# Designing a minibinder against CheW

The target is the purine-binding chemotaxis protein CheW from Spirochaetota.

Target sequence: MAEDSQFQLVTFRLGEELYGVNIMDVKEIVKLQTIRAIPNAPYYMVGILNLRSEIIPIIDLHRRFHIGTENGDVELDELESGFIILNIQGTKIGIIIDKVSRVVTVNQSDVQEPPQMMGGIGSEYISGVVREEDSYLIILNTQKLFESKELQKIIEIQ

Starting binder sequence: GYTVVRKDPELEEKVKEKVKEFRDVDVVFEPNPKDPNSVIVRLRPKKGSKISKEELKWKFMILEGYVEKLNN

The two are predicted to dock like this:
Amino acid sequence: MAEDSQFQLVTFRLGEELYGVNIMDVKEIVKLQTIRAIPNAPYYMVGILNLRSEIIPIIDLHRRFHIGTENGDVELDELESGFIILNIQGTKIGIIIDKVSRVVTVNQSDVQEPPQMMGGIGSEYISGVVREEDSYLIILNTQKLFESKELQKIIEIQ
Amino acid sequence: GYTVVRKDPELEEKVKEKVKEFRDVDVVFEPNPKDPNSVIVRLRPKKGSKISKEELKWKFMILEGYVEKLNN
Repeated sequence: MAEDSQFQLVTFRLGEELYGVNIMDVKEIVKLQTIRAIPNAPYYMVGILNLRSEIIPIIDLHRRFHIGTENGDVELDELESGFIILNIQGTKIGIIIDKVSRVVTVNQSDVQEPPQMMGGIGSEYISGVVREEDSYLIILNTQKLFESKELQKIIEIQ
Repeated sequence: GYTVVRKDPELEEKVKEKVKEFRDVDVVFEPNPKDPNSVIVRLRPKKGSKISKEELKWKFMILEGYVEKLNN
């Protein structure tokens, strides 16, 4: 009763699975645009985006978590794909999303604990899952998506 | 499109601050003639903006979800 709260998720596809992040962690979603590659960056970092005087690292979660296929980069669509800009531990980080979906409202009581692995992602990066009719919505733990050392390395590469 | 937020100066200020994060758009508040306890919220591209229809749709989608959170 005291925990009958609702929250909103921005949802999107990575490969065949539907993912969501808490709307409070989302700054914006932008169209695909040119990214500048950075030498010696971590393999999951595609490069940087200059978004109106801000330098934002762009991360490919397919690479980081082996979502979909390892030998194929994302199958991007000019109309459906984009970069979602998140605030992670005070830092703006962009991730490539295959298909922008919609915002959904979720009841906390409908959130289930994830299995050990979900979509190639360890359970420490997933805050929960929701069963929706014929599919699952995987809720990412945005603030724990990167360890502090990883985030520091991403920031320092600039 | 448009969405609706409860008429409350604190909530309206939070909406303004959220929309500033989007860039290239302005927020417009209008009276809601069908419900005086709420305010209509719209997004409009800034003058000279090259924002695409898809990006405007995505910004509005985020705003709509954010407003739903504020109304609860």

All structures and outcomes here are computed from a structural model, so they are plausible predictions that no measurement has verified.

## The binder's helices and the loop after the first helix

The first design makes three replacements in the starting binder: K18Y, S52D and E55Q. K18, on the first helix, hydrogen-bonds to the backbone of target V26. S52, in a loop, grazes target K31, while E55, on the second helix, rests against target V30 and K31 and hydrogen-bonds to the K31 backbone. The prediction flags a large possible loss of affinity.

Y18 bonds to the backbone of target I23 instead, D52 forms a salt bridge with target K31, and Q55 keeps only the packing against K31. Elsewhere, binder E21 trades its salt bridge with target K27 for one with K92. The new contacts apparently do not repay those lost, and the starting binder remains the best design so far.

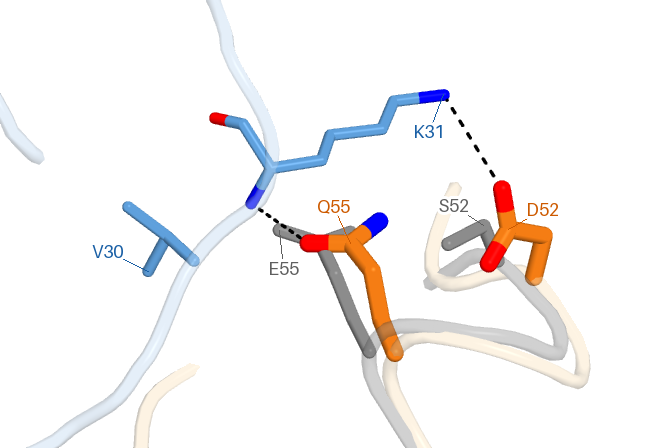
E55Q and S52D beside target V30 and K31, with old side chains in gray, new ones in orange and target residues in blue. Here and below, any dashes link polar atoms that lie close in one sampled model; the discussion ignores those that don't recur across predictions.

E54D, E68F and K69R change both ends of the second helix. Binder E54 lies against target L79, E68 touches target Q8 and hydrogen-bonds to T105, and K69 only brushes target Q8 and M24. The combination is a predicted loss for binding.

The shorter D54 hardly reaches L79. F68 leans on T105 without the hydrogen bond, and R69 settles against M24. Lost reach at position 54 or lost polarity at 68 could explain the decline, and the replacements are dropped.

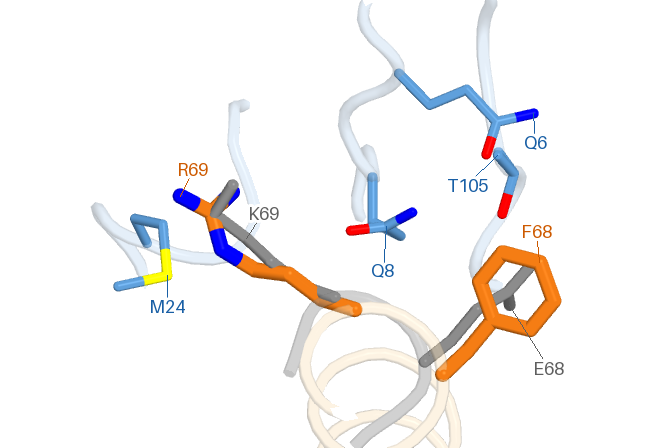
E68F and K69R with target Q6, Q8, M24 and T105.

The next design combines E21I, R23Q and E55D. Binder E21 forms a salt bridge with target K27. R23, in the following loop, touches target R52, bonds to the L51 backbone and pairs with the target's E54, while lying near the like charge of target K92. Binder E55 holds target V30 and K31. The predicted effect on affinity is strongly detrimental.

The model finds no reliable placement for this binder, so its new contacts are unknown. Removing two charged partners of the target while shortening a third is a plausible cause.

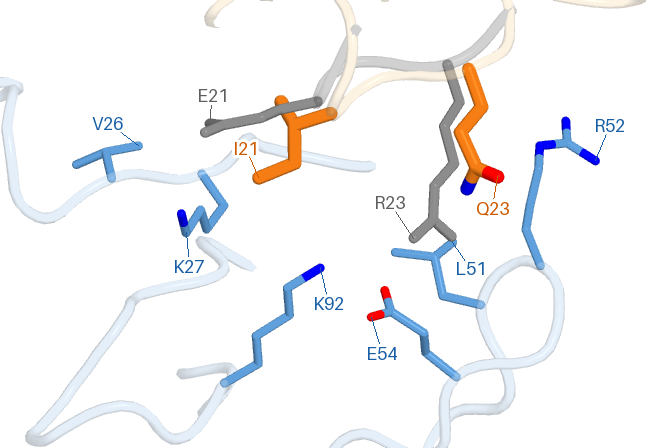
E21I and R23Q laid onto the earlier design's pose, near target K27, L51, R52, E54 and K92.

R23P, M61K and G65I are also made in the starting binder. R23 contacts target L51, R52 and E54, M61 lies across target R102 and V103, and G65 sits at the edge of contact with target Q8, I23 and V103. All told, this variant is predicted to bind far more weakly.

P23 has no lasting contact, K61 moves to target V100 and the S101 backbone, and I65 presses against target V10, I23 and I29. The binder shifts, losing the hydrogen bonds from K18 and E55 to the target backbone and the salt bridge from E21. One reading is that a bulky residue at 65 pushes the helix out of position, though the other replacements may contribute.

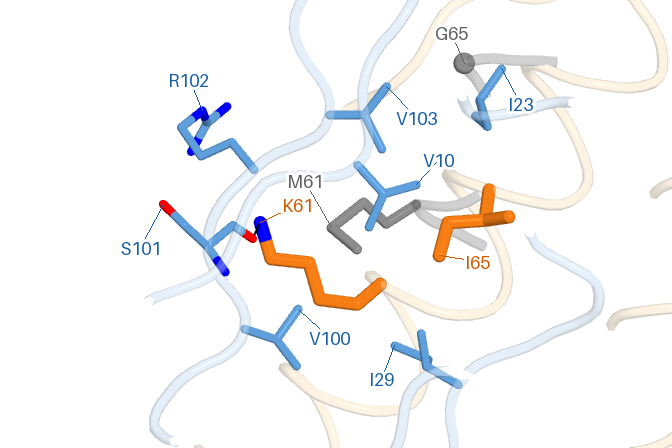
M61K and G65I among target V10, I23, I29 and V100 to V103.

## The second helix and the target strand around I29

F22K, E55V and K59M surround one target strand. Binder F22 lightly touches target K27 and E28, E55 meets target V30 and K31, and K59 forms a salt bridge with target E28. Predicted affinity is severely compromised.

No dependable complex emerges. Valine cannot offer a side-chain hydrogen bond and methionine cannot form a salt bridge, so the binder probably loses polar anchors at both ends of this stretch.

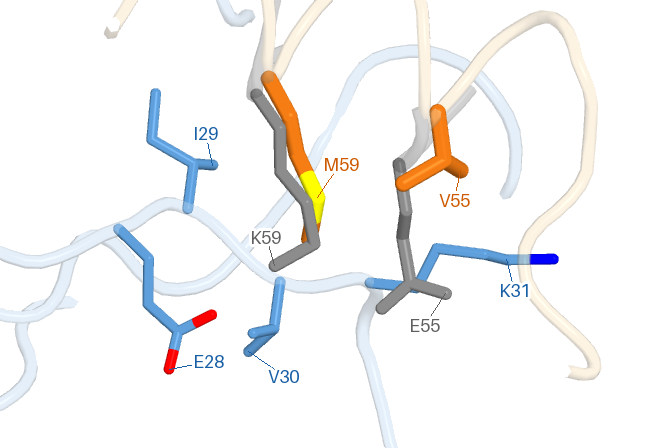
E55V and K59M laid onto the earlier design's pose, beside target E28, I29, V30 and K31.

W58F is a single replacement in the starting binder, whose tryptophan lies against target I29, V30, K31 and V100. Put simply, it is predicted to make the binder stick much less tightly.

The model can no longer place the binder with confidence. Phenylalanine is still aromatic and hydrophobic, which suggests that this largely nonpolar patch needs the size and shape of tryptophan's double ring.

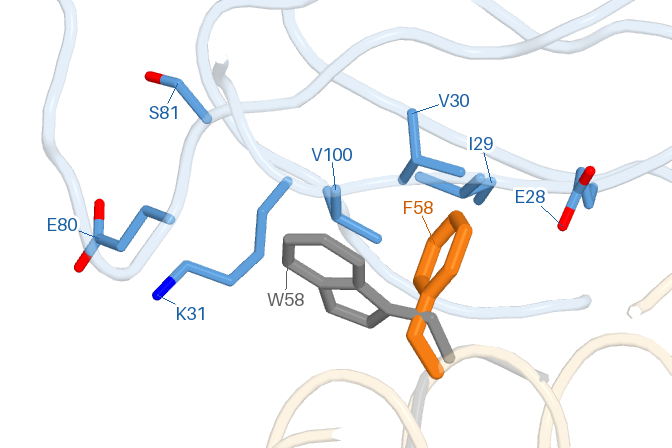
W58F laid onto the earlier design's pose, with target residues including I29, V30, K31 and V100.

K59L changes only the binder lysine that pairs with target E28. The model flags a large possible loss of affinity.

The binding arrangement becomes uncertain. Leucine suits a helix but has no charge to offer E28, and covering an acidic group without giving it a partner is generally costly. The salt bridge therefore looks important in its own right.

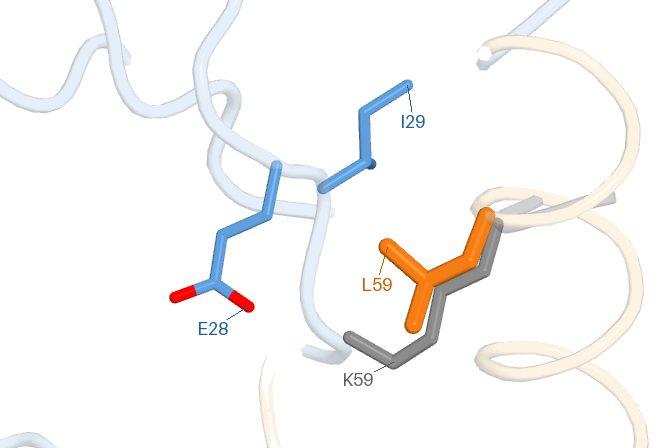
K59L next to target E28 and I29.

Y66G removes the binder side chain that rests on M24, in a helix of the target. The replacement is a large predicted loss for binding.

No trustworthy pose remains. The loss of ring packing against methionine is a likely cause, and the flexibility of glycine may also loosen the binder's helix, especially next to G65.

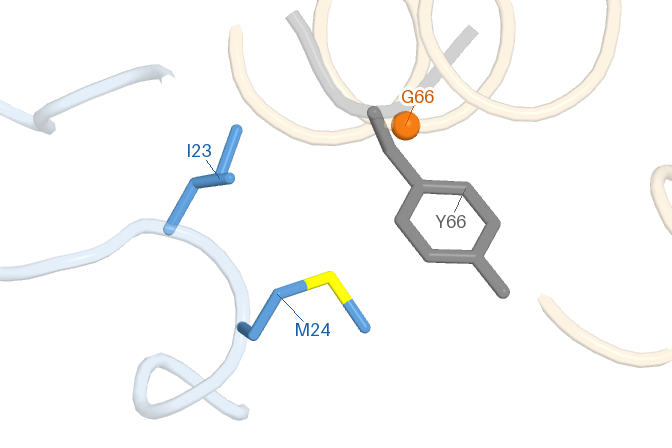
Y66G next to target I23 and M24.

Another design combines F22T, E55I and I62T. Binder F22 skims target K27 and E28, E55 engages target V30 and K31, and I62 nestles among target I23, E28 and I29. The expected effect on affinity is highly detrimental.

The model does not settle on a complex. Threonine at 62 offers less hydrophobic surface and isoleucine at 55 cannot keep the glutamate's hydrogen bond, but neither effect is isolated. The starting binder is still the best design so far.

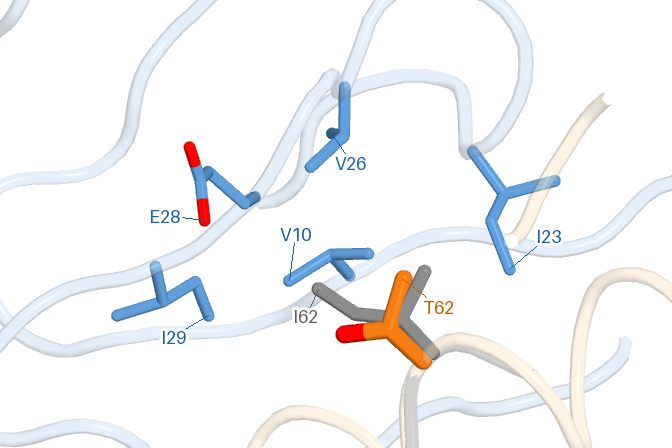
I62T laid onto the earlier design's pose, among target V10, I23, V26, E28 and I29.

## The charged patch around target K27 and R52

E21K reverses the charge of the binder residue that lies along target K27 and forms a salt bridge with it. All told, the E21K variant is predicted to bind the target much more weakly.

Its position on the target is unresolved. The simplest inference is that a lysine facing K27 turns attraction into repulsion.

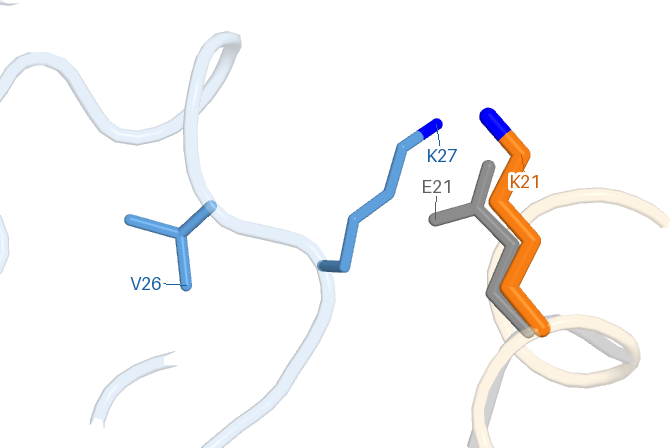
E21K laid onto the earlier design's pose, beside target V26 and K27.

E21D shortens the same partner of target K27 by one carbon and keeps its charge. Predicted affinity is improved, and this becomes the best design so far.

D21 forms salt bridges with both target K27 and K92. Nearby, binder K18 gains a hydrogen bond to the target I23 backbone, F22 comes to rest on target E28, and the backbone of R23 bonds to E28 as well. The shorter acid may let this end of the helix sit closer to the target. Read alongside E21K, it suggests that both charge and reach matter here.

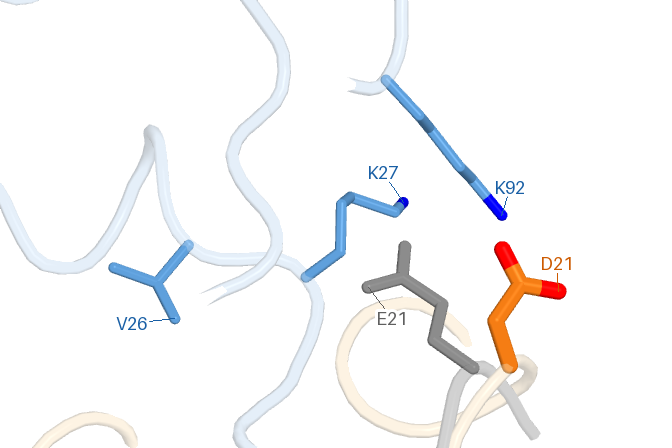
E21D with target V26, K27 and K92.

R23G, V67I and E68K are added on top of E21D. At this stage binder R23 contacts target E28, L51 and R52 and forms salt bridges with target E28 and E54, but lies near the positive target K92. V67 has no consistent target contact, and E68 hydrogen-bonds to target T105. Put simply, the three are predicted to make the binder stick more tightly, and they join E21D in the best design so far.

G23 only grazes R52, I67 still has no consistent contact, and K68 lies against target Q8. Binder D21 gives up its bridge to K92 but gains packing on K27 and a hydrogen bond from its own backbone to R52. Binder K18 and I62 lose their contacts with target I23, and K59 comes near the like charge of R52. The contacts alone do not explain the gain. Removing a large positive side chain from a lysine- and arginine-rich patch may help, but no single replacement can take the credit.

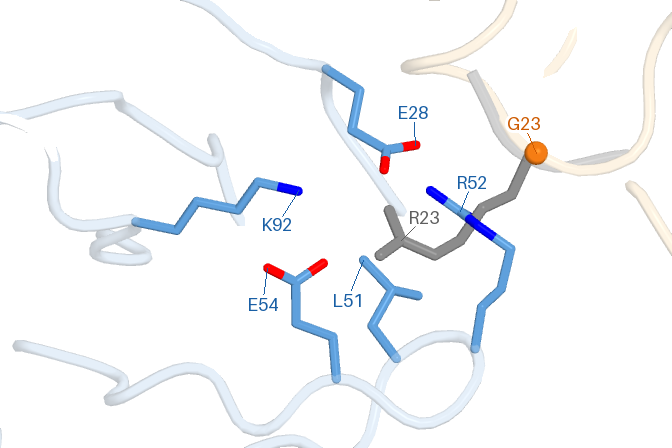
R23G with target E28, L51, R52, E54 and K92.

## The surface around target I23 and V26

K18Y is now made alone in the best design so far, where binder K18 hydrogen-bonds to the backbone of target V26 and K27. The prediction flags a large possible drop in affinity, and lysine is retained.

Y18 makes only glancing contact with target I23 and V26. Binder I62 regains target I23, but D21 loses its packing on K27 and E55 its bond to the K31 backbone. A flexible lysine can probably reach backbone carbonyls in a way that a rigid ring cannot, which also fits the first design.

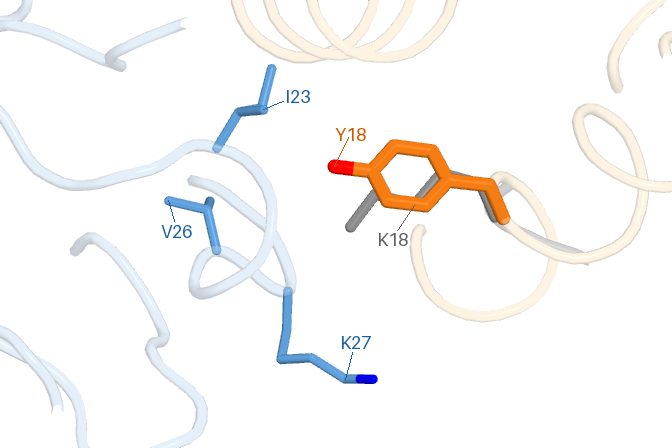
K18Y near target I23, V26 and K27.

G65A adds a methyl group where the binder's second helix just brushes target Q8, I23 and V103. It is a predicted loss for binding, so glycine stays.

A65 makes firmer contact with those residues and binder I62 picks up target I23, while E55 loses its packing on target V30. More contact is not necessarily a better fit: glycine may allow a close approach that even alanine disturbs. The shifted pose of the earlier design containing G65I agrees with this reading.

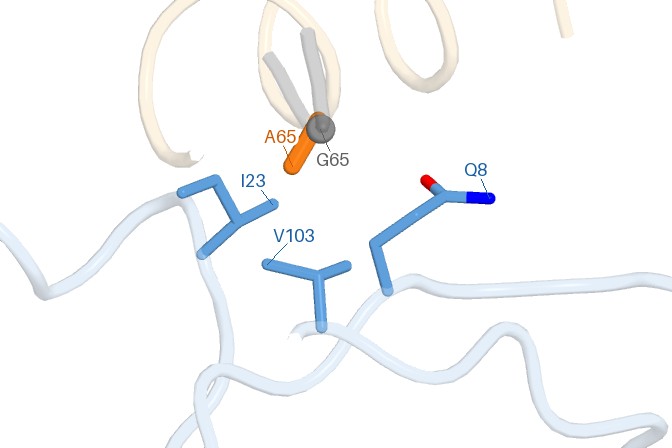
G65A with target Q8, I23 and V103.

## The central contacts and the rim of the interface

K18N, D21G and K59P replace three charged binder residues. K18 bonds to the backbone of target V26 and K27, D21 pairs with target K27 and bonds through its backbone to R52, and K59 pairs with target E28. Computed affinity is severely compromised.

No convincing pose is found. Neither salt bridge can survive these replacements, and proline is likely to distort the second helix right beside W58.

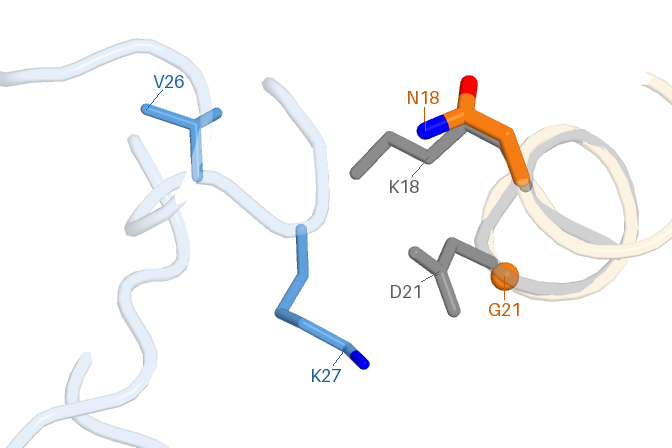
D21G and K18N laid onto the earlier design's pose, beside target V26 and K27.

E54R, W58R and N72M are made in the same best design so far. Binder E54 touches target L79, W58 covers target I29, V30, K31 and V100, and the terminal N72 hydrogen-bonds to the backbone of target Q6. All told, the variant is expected to bind far more weakly.

Its contacts cannot be assigned reliably. A charged arginine on the tryptophan's nonpolar patch is a natural suspect, given that even W58F is poorly tolerated, although the other replacements may add to the loss.

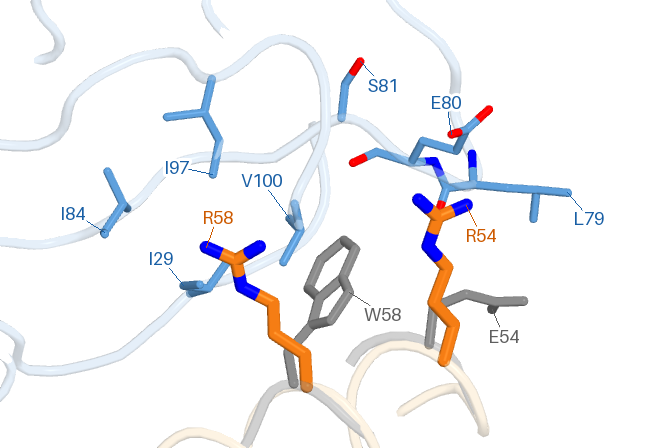
W58R and E54R laid onto the earlier design's pose, with target residues including I29, L79, E80 and V100.

W58H, K68L and K69F alter that same central tryptophan and two lysines near the end of the second helix. Binder K68 rests on target Q8, while K69 lies against target I23 and M24 and bonds through its backbone to Q8. Modelled affinity is greatly compromised.

The model gives no firm binding arrangement. Histidine is smaller and more polar than tryptophan and probably covers the patch poorly. The separate effects of replacing the lysines remain unknown.

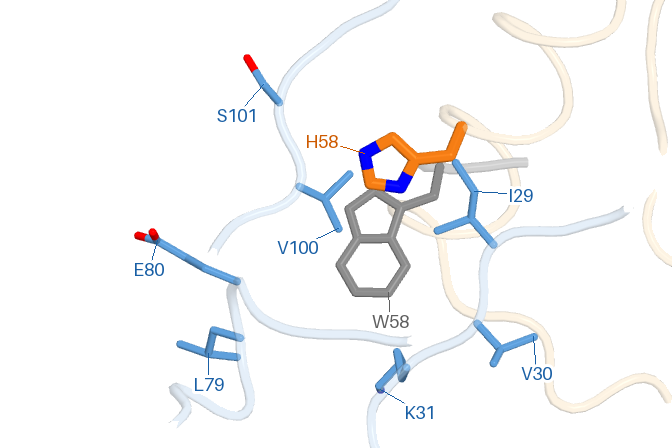
W58H with target residues including I29, V30, K31 and V100.

D21R, E54R and I62V span both helices. Binder D21 pairs with target K27, E54 touches target L79, and I62 sits against target E28 and I29. Put simply, this binder is predicted to stick far less tightly.

It cannot be placed with any certainty. Arginine at 21 probably repels K27, as inferred for E21K, and the smaller valine may leave a gap over I29.

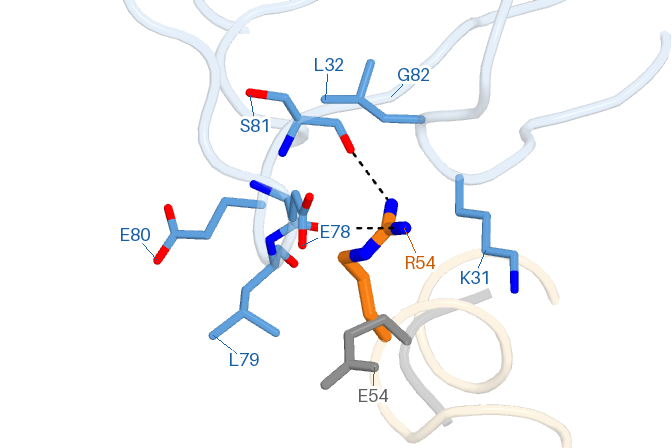
Binder E54R near target K31, L32 and E78 to G82.

D21H, Y66E and N72Y replace the binder's partners for target K27, M24 and the Q6 backbone, respectively. The model flags a large possible loss of affinity, and none of the three is carried forward.

No well-defined complex is predicted. Histidine lacks the negative charge that K27 appears to favor, and glutamate is probably a poor substitute for an aromatic ring against M24.

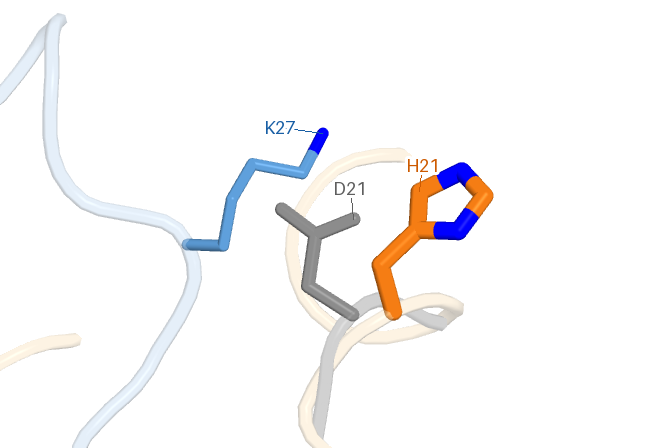
D21H laid onto the earlier design's pose, beside target K27.

## The whole interface

The best design overall carries E21D, R23G, V67I and E68K. It is predicted to bind much better than the starting binder, and its interface is modelled with confidence.

Final binder sequence: GYTVVRKDPELEEKVKEKVKDFGDVDVVFEPNPKDPNSVIVRLRPKKGSKISKEELKWKFMILEGYIKKLNN

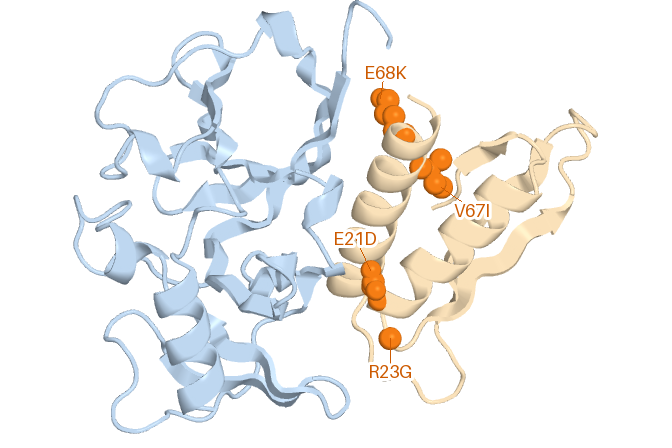
The final complex, with the target in pale blue, the binder in pale orange and the side chains that differ from the start as orange spheres.

The predictions favor a hydrophobic face on the binder's second helix, with tryptophan at 58 over target I29, V30, K31 and V100 and tyrosine at 66 against target M24. Isoleucine at 62 on target E28 and I29 and methionine at 61 on target R102 and V103 complete this face, although they are only ever replaced alongside other residues. Position 65 does best as glycine.

Around that face, the predictions favor precisely placed polar groups: a short acid at 21 for target K27, lysine at 59 for target E28, and lysine at 18 for the backbone of target V26 and K27. Glutamate at 55, which bonds to the target K31 backbone, also looks worth keeping, on less direct evidence. Binder G23, I67 and K68 are supported only as a set.

The predictions argue against a positive charge at 21, a smaller or charged residue at 58, a nonpolar residue at 59, tyrosine at 18, added bulk at 65 and loss of the ring at 66.